Designing a minibinder against an SMI1/KNR4 family protein

The target is an SMI1/KNR4 family protein from Eubacteriales.

Target sequence: MSELKIYFNKLIKKYDCNVTFCAEEISDKQLKKVPFIMHDFYKMISKAELPFGIIFPLDIALEVSEKEPFIHNWFVFGQDNYFSFWLCSYSPDSEGLSFTAWDHDSGSEIGEASDKDIISFLKYEEEWAENDI

Starting binder sequence: MSFFRFFKGFKSYDDFLYRKKKRYLFRYLRKQGVDEDEVKRILADEELNERLREAARQNPGNGIFDIAVRILKEVQ

Predicted starting complex, target first:
Amino acid sequence: MSELKIYFNKLIKKYDCNVTFCAEEISDKQLKKVPFIMHDFYKMISKAELPFGIIFPLDIALEVSEKEPFIHNWFVFGQDNYFSFWLCSYSPDSEGLSFTAWDHDSGSEIGEASDKDIISFLKYEEEWAENDI
Amino acid sequence: MSFFRFFKGFKSYDDFLYRKKKRYLFRYLRKQGVDEDEVKRILADEELNERLREAARQNPGNGIFDIAVRILKEVQ
């Protein structure tokens, strides 16, 4: 079982949250618009409603990603409970980091990524949400 | 259910702004390379949290990130 499926199964067990696993193939047209490092993610996860945020269905993620300030640079795959978008860069930085969160209150510039992979990113988002009681 | 169903978990707008400021500081410290245990220690500081709560009551809207980072630097 992939590390991604193991992590999401743990989330379901811990929070009784709604995760929809993909039963259908994603089109090549859609995959061309997704960062390579997220291809396996969307082949497995169709959408999710987590206690700390939402994973968008791919068609919604692609629609949001085509808007300013994301277009051409960032793939938007979700949103946290504070309306910050979850982002994956199309071009990892020199340290291989690709994931971050951003919203309008963070300033006009999205800035640098903070995490190299989506599981790392989501674990920190989960951890902070639990401590923000 | 509205698109903002996650908003449901907040007791008030002040509480939302306070928690949002803490979340910005969490991300700021992560981008600075601070490890997870140290981030938790920094963000558990009672003076920091008291000042973030006061700031949330007095300064709704723009500047949330800048205000939070300023307060963090003043407490550190």

All structures and outcomes here come from a model's predictions, and none from experiment.

What does R27H do to the starting design? Arg27, in binder helix 2, forms salt bridges with target Asp80 and Glu125, hydrogen-bonds to Ser84 and touches Ala101. Predicted affinity is lower, and the model finds no reliable placement for the binder. Histidine, shorter and mostly neutral, probably serves those acids poorly.

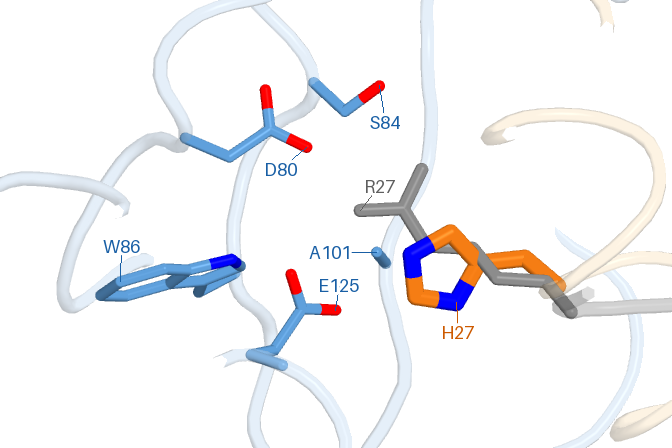
R27H beside target Asp80, Ser84 and Glu125, with the old side chain gray, the new one orange and target residues blue. In every panel, a dashed line is a polar contact in that particular model; the text goes by what most predictions agree on, which may be fewer bonds.

How do K20L, F26L and E36M fare together? Binder Lys20 pairs with target Asp103 and Asp105 and hydrogen-bonds to the Tyr82 backbone. Binder Phe26 rests against target Tyr124 and Trp128, while binder Glu36 touches Tyr124 near the like-charged Glu127. The calculation disfavors this design and leaves its binding mode uncertain. Losing the lysine's charge is a plausible cause, though it is not tested alone.

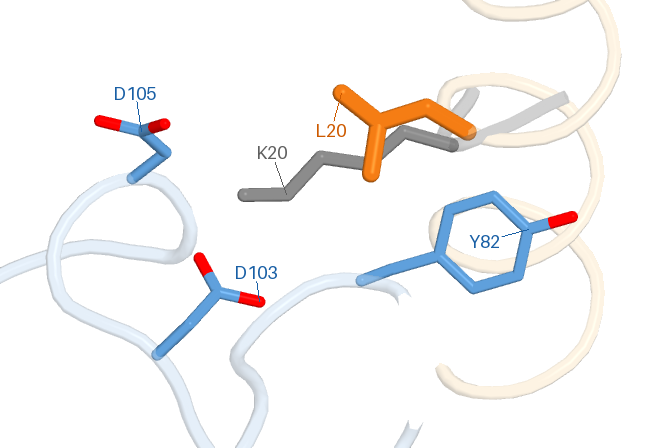
K20L near target Tyr82, Asp103 and Asp105.

What about K22E with F65V? Binder Lys22 has no lasting contact, and Phe65, in helix 5, leans on target Ser106. Predicted affinity falls, with no dependable complex. Either added negative charge or lost bulk could be responsible.

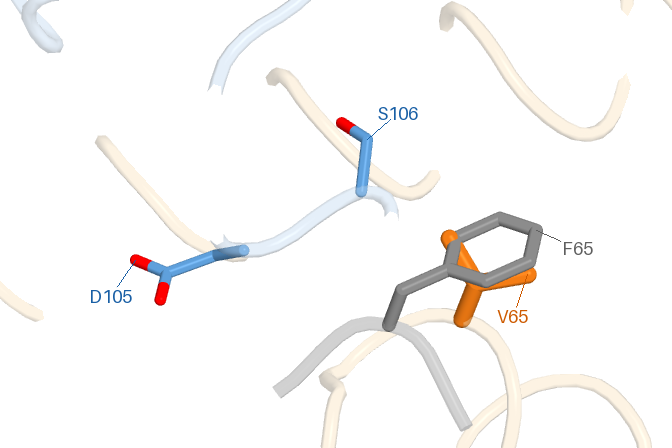
F65V laid onto the earlier design's pose, beside target Asp105 and Ser106.

What follows from G9H and R19K? Gly9, in binder helix 1, makes no regular contact, while binder Arg19 lies against target Tyr82 and Asp132. The calculation favors the pair, and this design becomes the incumbent, the best so far and the base for further mutations. His9 packs against and hydrogen-bonds to target Asn81, and Lys19 keeps the arginine's partners. The new contact may explain the gain, but neither mutation is isolated.

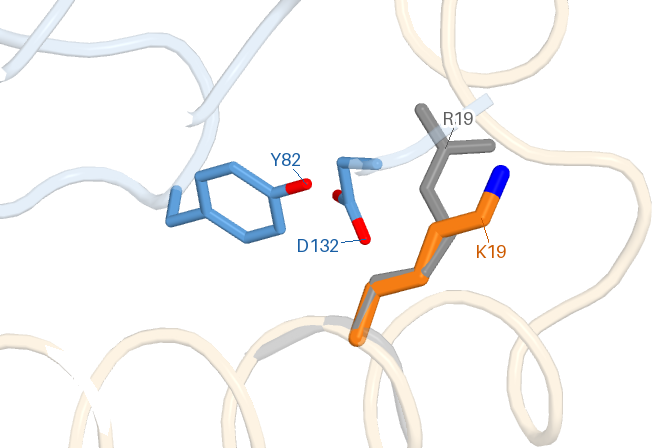
R19K beside target Tyr82 and Asp132.

What does K22E do alone? In the incumbent, binder Lys22 touches target Trp128. Predicted affinity is much lower, and the binder cannot be placed with confidence. This face of the target is rich in acids, so charge reversal likely brings repulsion.

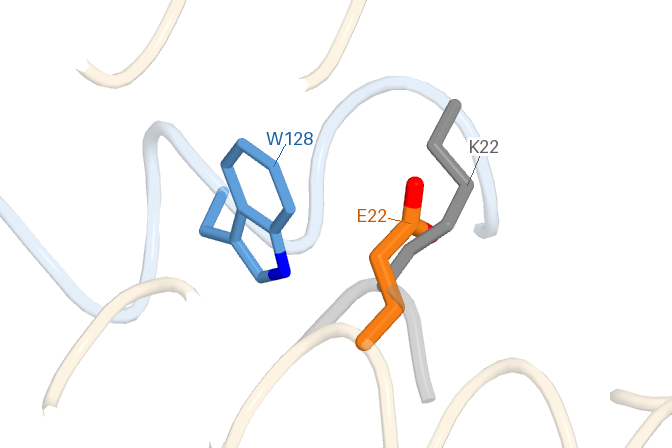
K22E next to target Trp128.

How does the binder respond to R23I, R27V and E36H? Both arginines form salt bridges with target Asp80 and Glu125, Arg23 also touches target Tyr82 and Trp128, and binder Glu36 sits against target Glu127. The design is strongly disfavored by the calculation, which yields no trustworthy arrangement. Removing both arginines probably leaves Asp80 and Glu125 without a countercharge.

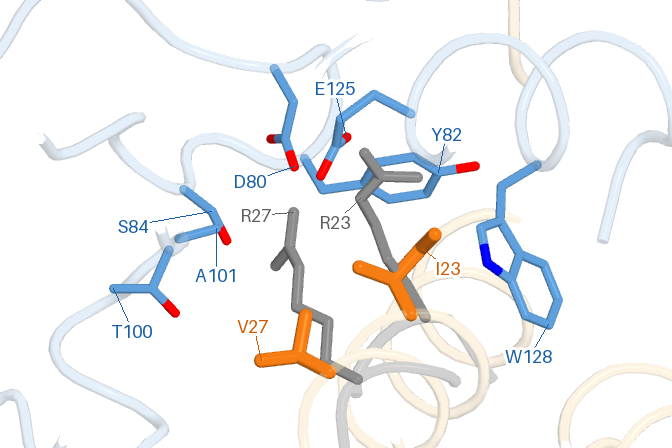
R23I and R27V near target Asp80, Tyr82, Glu125 and Trp128.

Where do M1K and R27K lead? Binder Met1 has no stable partner, while Arg27 holds target Asp80, Glu125 and Ser84. Predicted affinity is essentially unchanged, so the incumbent stays. Lys1 is also unengaged, Lys27 keeps only the Glu125 salt bridge, and binder Arg5 gains contacts with target Ile54, Gln79 and Asp80. Positive charge may be the main need at position 27, although the Arg5 contacts could mask a cost.

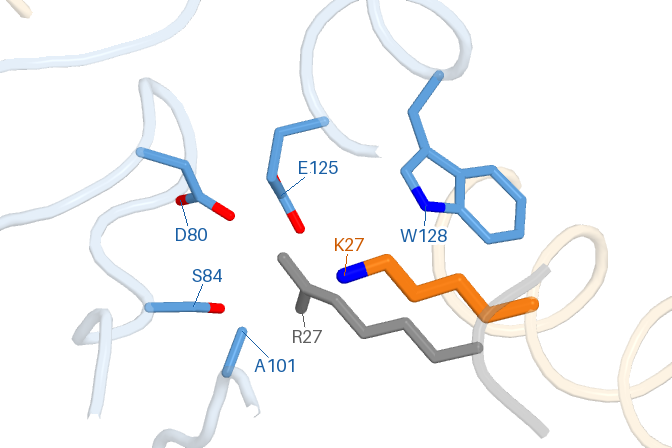
R27K among target Asp80, Ser84 and Glu125.

What is the effect of K20R? Binder Lys20 links the target's Tyr82 backbone with Asp103 and Asp105. Predicted affinity is lower. Arg20 keeps the salt bridges but loses the backbone hydrogen bond, and binder Tyr24 leaves target Asp105. The site seems to suit lysine's compact tip as well as its charge.

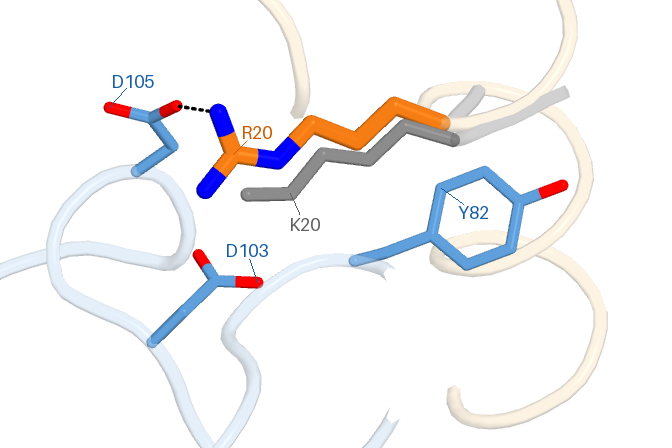
K20R beside target Tyr82, Asp103 and Asp105.

How do K20Q, R27W and I64T perform? Binder Lys20 and Arg27 each pair with target aspartates, and binder Ile64 touches target Asp105. Predicted affinity drops sharply, and no convincing complex emerges. The loss of positive charge at both acidic sites is the likely reason, though each mutation's share is unknown.

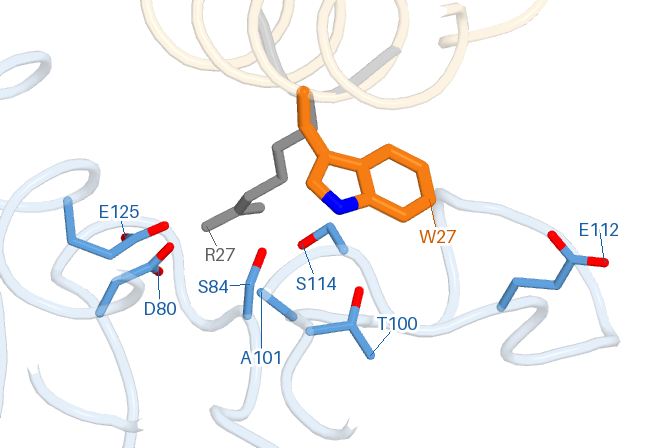
R27W laid onto the earlier design's pose, near target Asp80, Ser84 and Glu125.

What does F26Q bring? Binder Phe26 sits against target Tyr124 and Trp128. Predicted affinity is higher, making this the new incumbent. Gln26 keeps both contacts and adds a hydrogen bond to Tyr124. Binder Arg30 also gains one to target Ser114, while binder Tyr24 loses its bond to target Asp103. Glutamine may suit this spot because it can both lie along a ring and bond with a tyrosine.

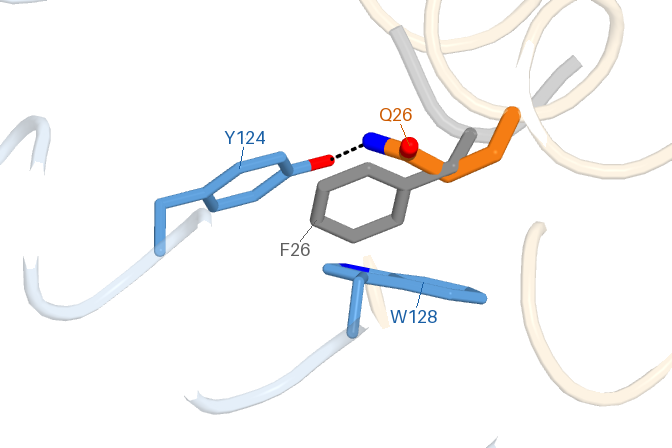
F26Q against target Tyr124 and Trp128.

What happens with K40R? Lys40, in binder helix 3, forms a salt bridge with target Glu127 and touches Trp128. The calculation finds little difference, and the incumbent stands. Arg40 keeps both partners, suggesting that either positive side chain serves.

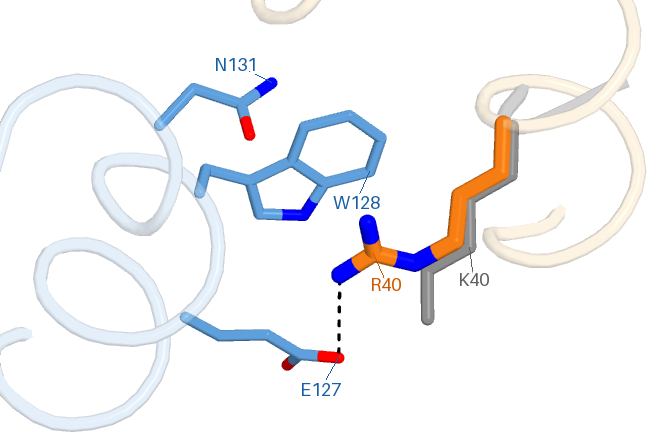
K40R near target Glu127 and Trp128.

And K40R combined with F4E and V39K? Binder Lys40 pairs with target Glu127, binder Phe4 has no consistent contact, and binder Val39 touches target Trp128. This design is favored by the calculation and becomes the incumbent. Glu4 stays unengaged, Arg40 behaves as before, and Lys39 keeps Trp128 while hydrogen-bonding to target Tyr124. Binder Tyr24 also regains target Asp103 and Asp105. Since K40R alone changes little, the longer reach and charge of Lys39 may help, but its effect cannot be separated from that of Glu4.

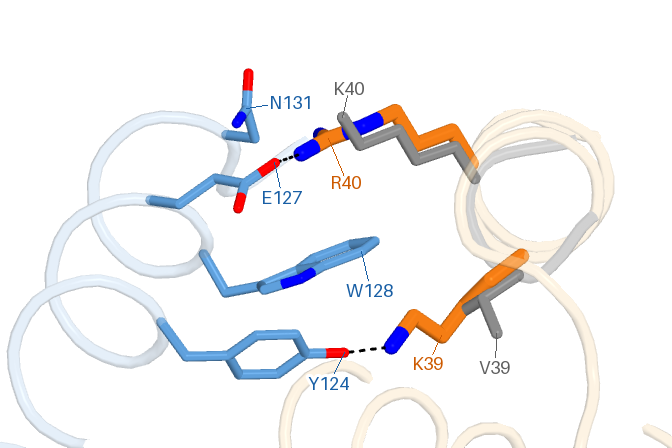
V39K and K40R beside target Tyr124, Glu127 and Trp128.

What comes of R5V, E36Q and R40H? Binder Arg5 hydrogen-bonds to target Asn81 and the backbone of Leu50 and Gly53. Binder Glu36 bonds to target Tyr124 and Trp128, and binder Arg40 pairs with target Glu127. Predicted affinity is far lower. Val5 loses hold of the target, Gln36 shifts its hydrogen bond to Glu127, and His40 touches Trp128 without a salt bridge. These losses at separate sites probably add up.

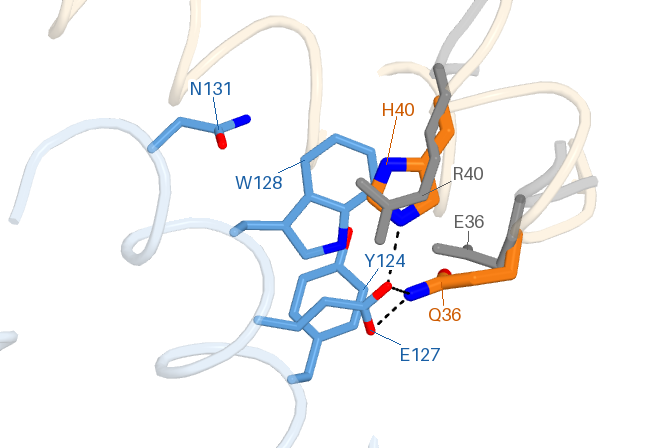
E36Q and R40H near target Tyr124, Glu127 and Trp128.

How do K21M, R23M and Y24L compare with the incumbent? In binder helix 2, Lys21 has no firm contact, Arg23 touches target Tyr82 and pairs with Glu125, and Tyr24 hydrogen-bonds to target Asp103 and touches Asp105 and Ser106. Predicted affinity rises, and all three mutations are carried forward. Met21 remains unengaged, Met23 packs against target Tyr82 and Trp128, and Leu24 touches only Asp103. Flexible, nonpolar methionine may suit the rings while Arg27 still serves the acids, but with polar bonds lost, the contacts do not fully explain the gain.

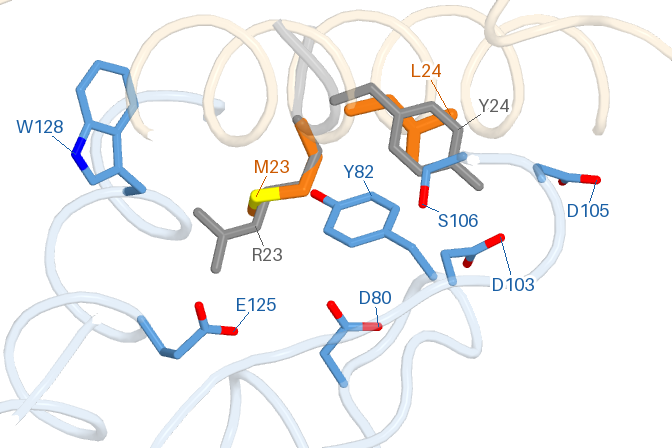
R23M and Y24L near target Tyr82, Asp103, Glu125 and Trp128.

What does K19Y change? Binder Lys19 lies against target Tyr82 and Asp132. The calculation disfavors the swap. Tyr19 retains only Tyr82, and binder Gln26 loses its hydrogen bond to target Tyr124, though new bonds form elsewhere. A long, positive side chain probably suits the neighborhood of Asp132 better.

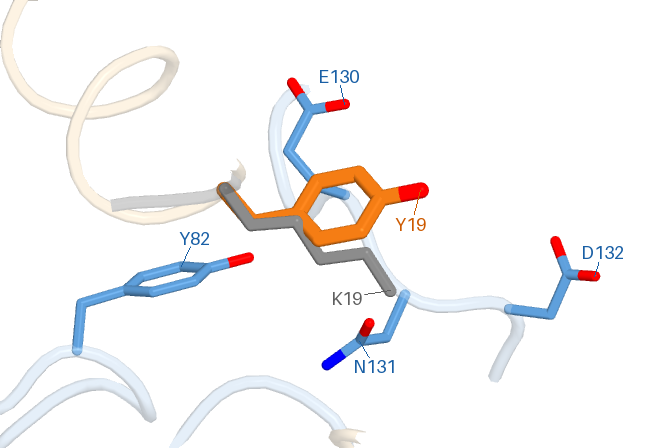
K19Y beside target Tyr82 and Asp132.

What results from F10M, K19N and F65Y? Binder Phe10 covers target Asn81 and Tyr82, binder Lys19 touches target Tyr82 and Asp132, and binder Phe65 meets target Ser106. Predicted affinity is much lower. The binder shifts, Met10 disengages and Asn19 loses Asp132, although Tyr65 adds target Asp105. Weaker packing around Tyr82 may be the cause, but the mutations are not tested separately.

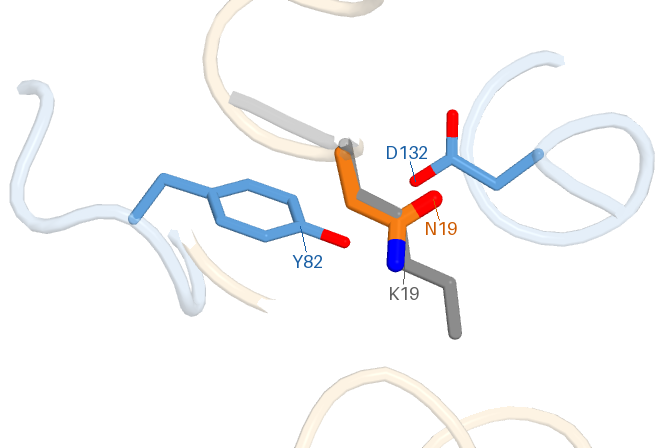
K19N near target Tyr82 and Asp132.

The best design overall carries F4E, G9H, R19K, K21M, R23M, Y24L, F26Q, V39K and K40R. The calculation strongly favors it over the start and models its interface with confidence.

Final binder sequence: MSFERFFKHFKSYDDFLYKKMKMLLQRYLRKQGVDEDEKRRILADEELNERLREAARQNPGNGIFDIAVRILKEVQ

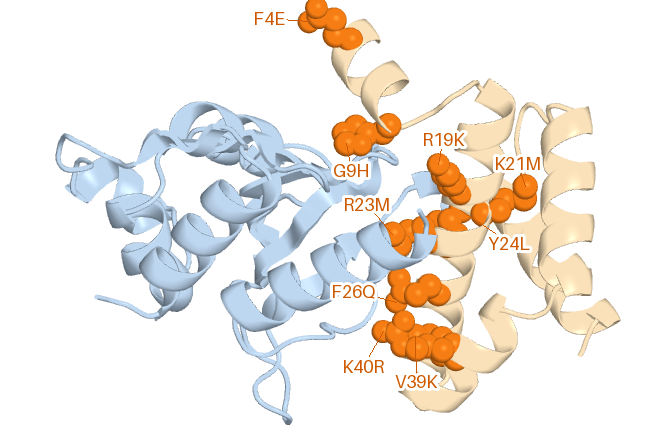
The whole final complex, with the target pale blue, the binder pale orange and side chains that differ from the start as orange spheres.

For this target, the predictions favor positive side chains facing its acids. That means lysine at binder position 20 for target Asp103 and Asp105, arginine or possibly lysine at 27 for the Asp80 and Glu125 site, and either at 40 for Glu127. The best design also keeps Lys19 by target Asp132 and Arg30 paired with target Asp115.

Around the target's aromatic rings, the favored design mixes packing with hydrogen bonds. Binder Phe10, Phe16 and Met23 cover Tyr82, while binder Gln26, Glu36 and Lys39 bond to Tyr124, and binder Met23, Gln26, Lys39 and Leu43 line Trp128. Binder Arg5 and His9 hold the target backbone from Leu50 to Gly53. Of these, only Gln26 is supported by a single-mutation comparison.

The predictions argue against glutamate at binder position 22, uncharged residues at 19 or 27, and replacing Lys20, even with arginine.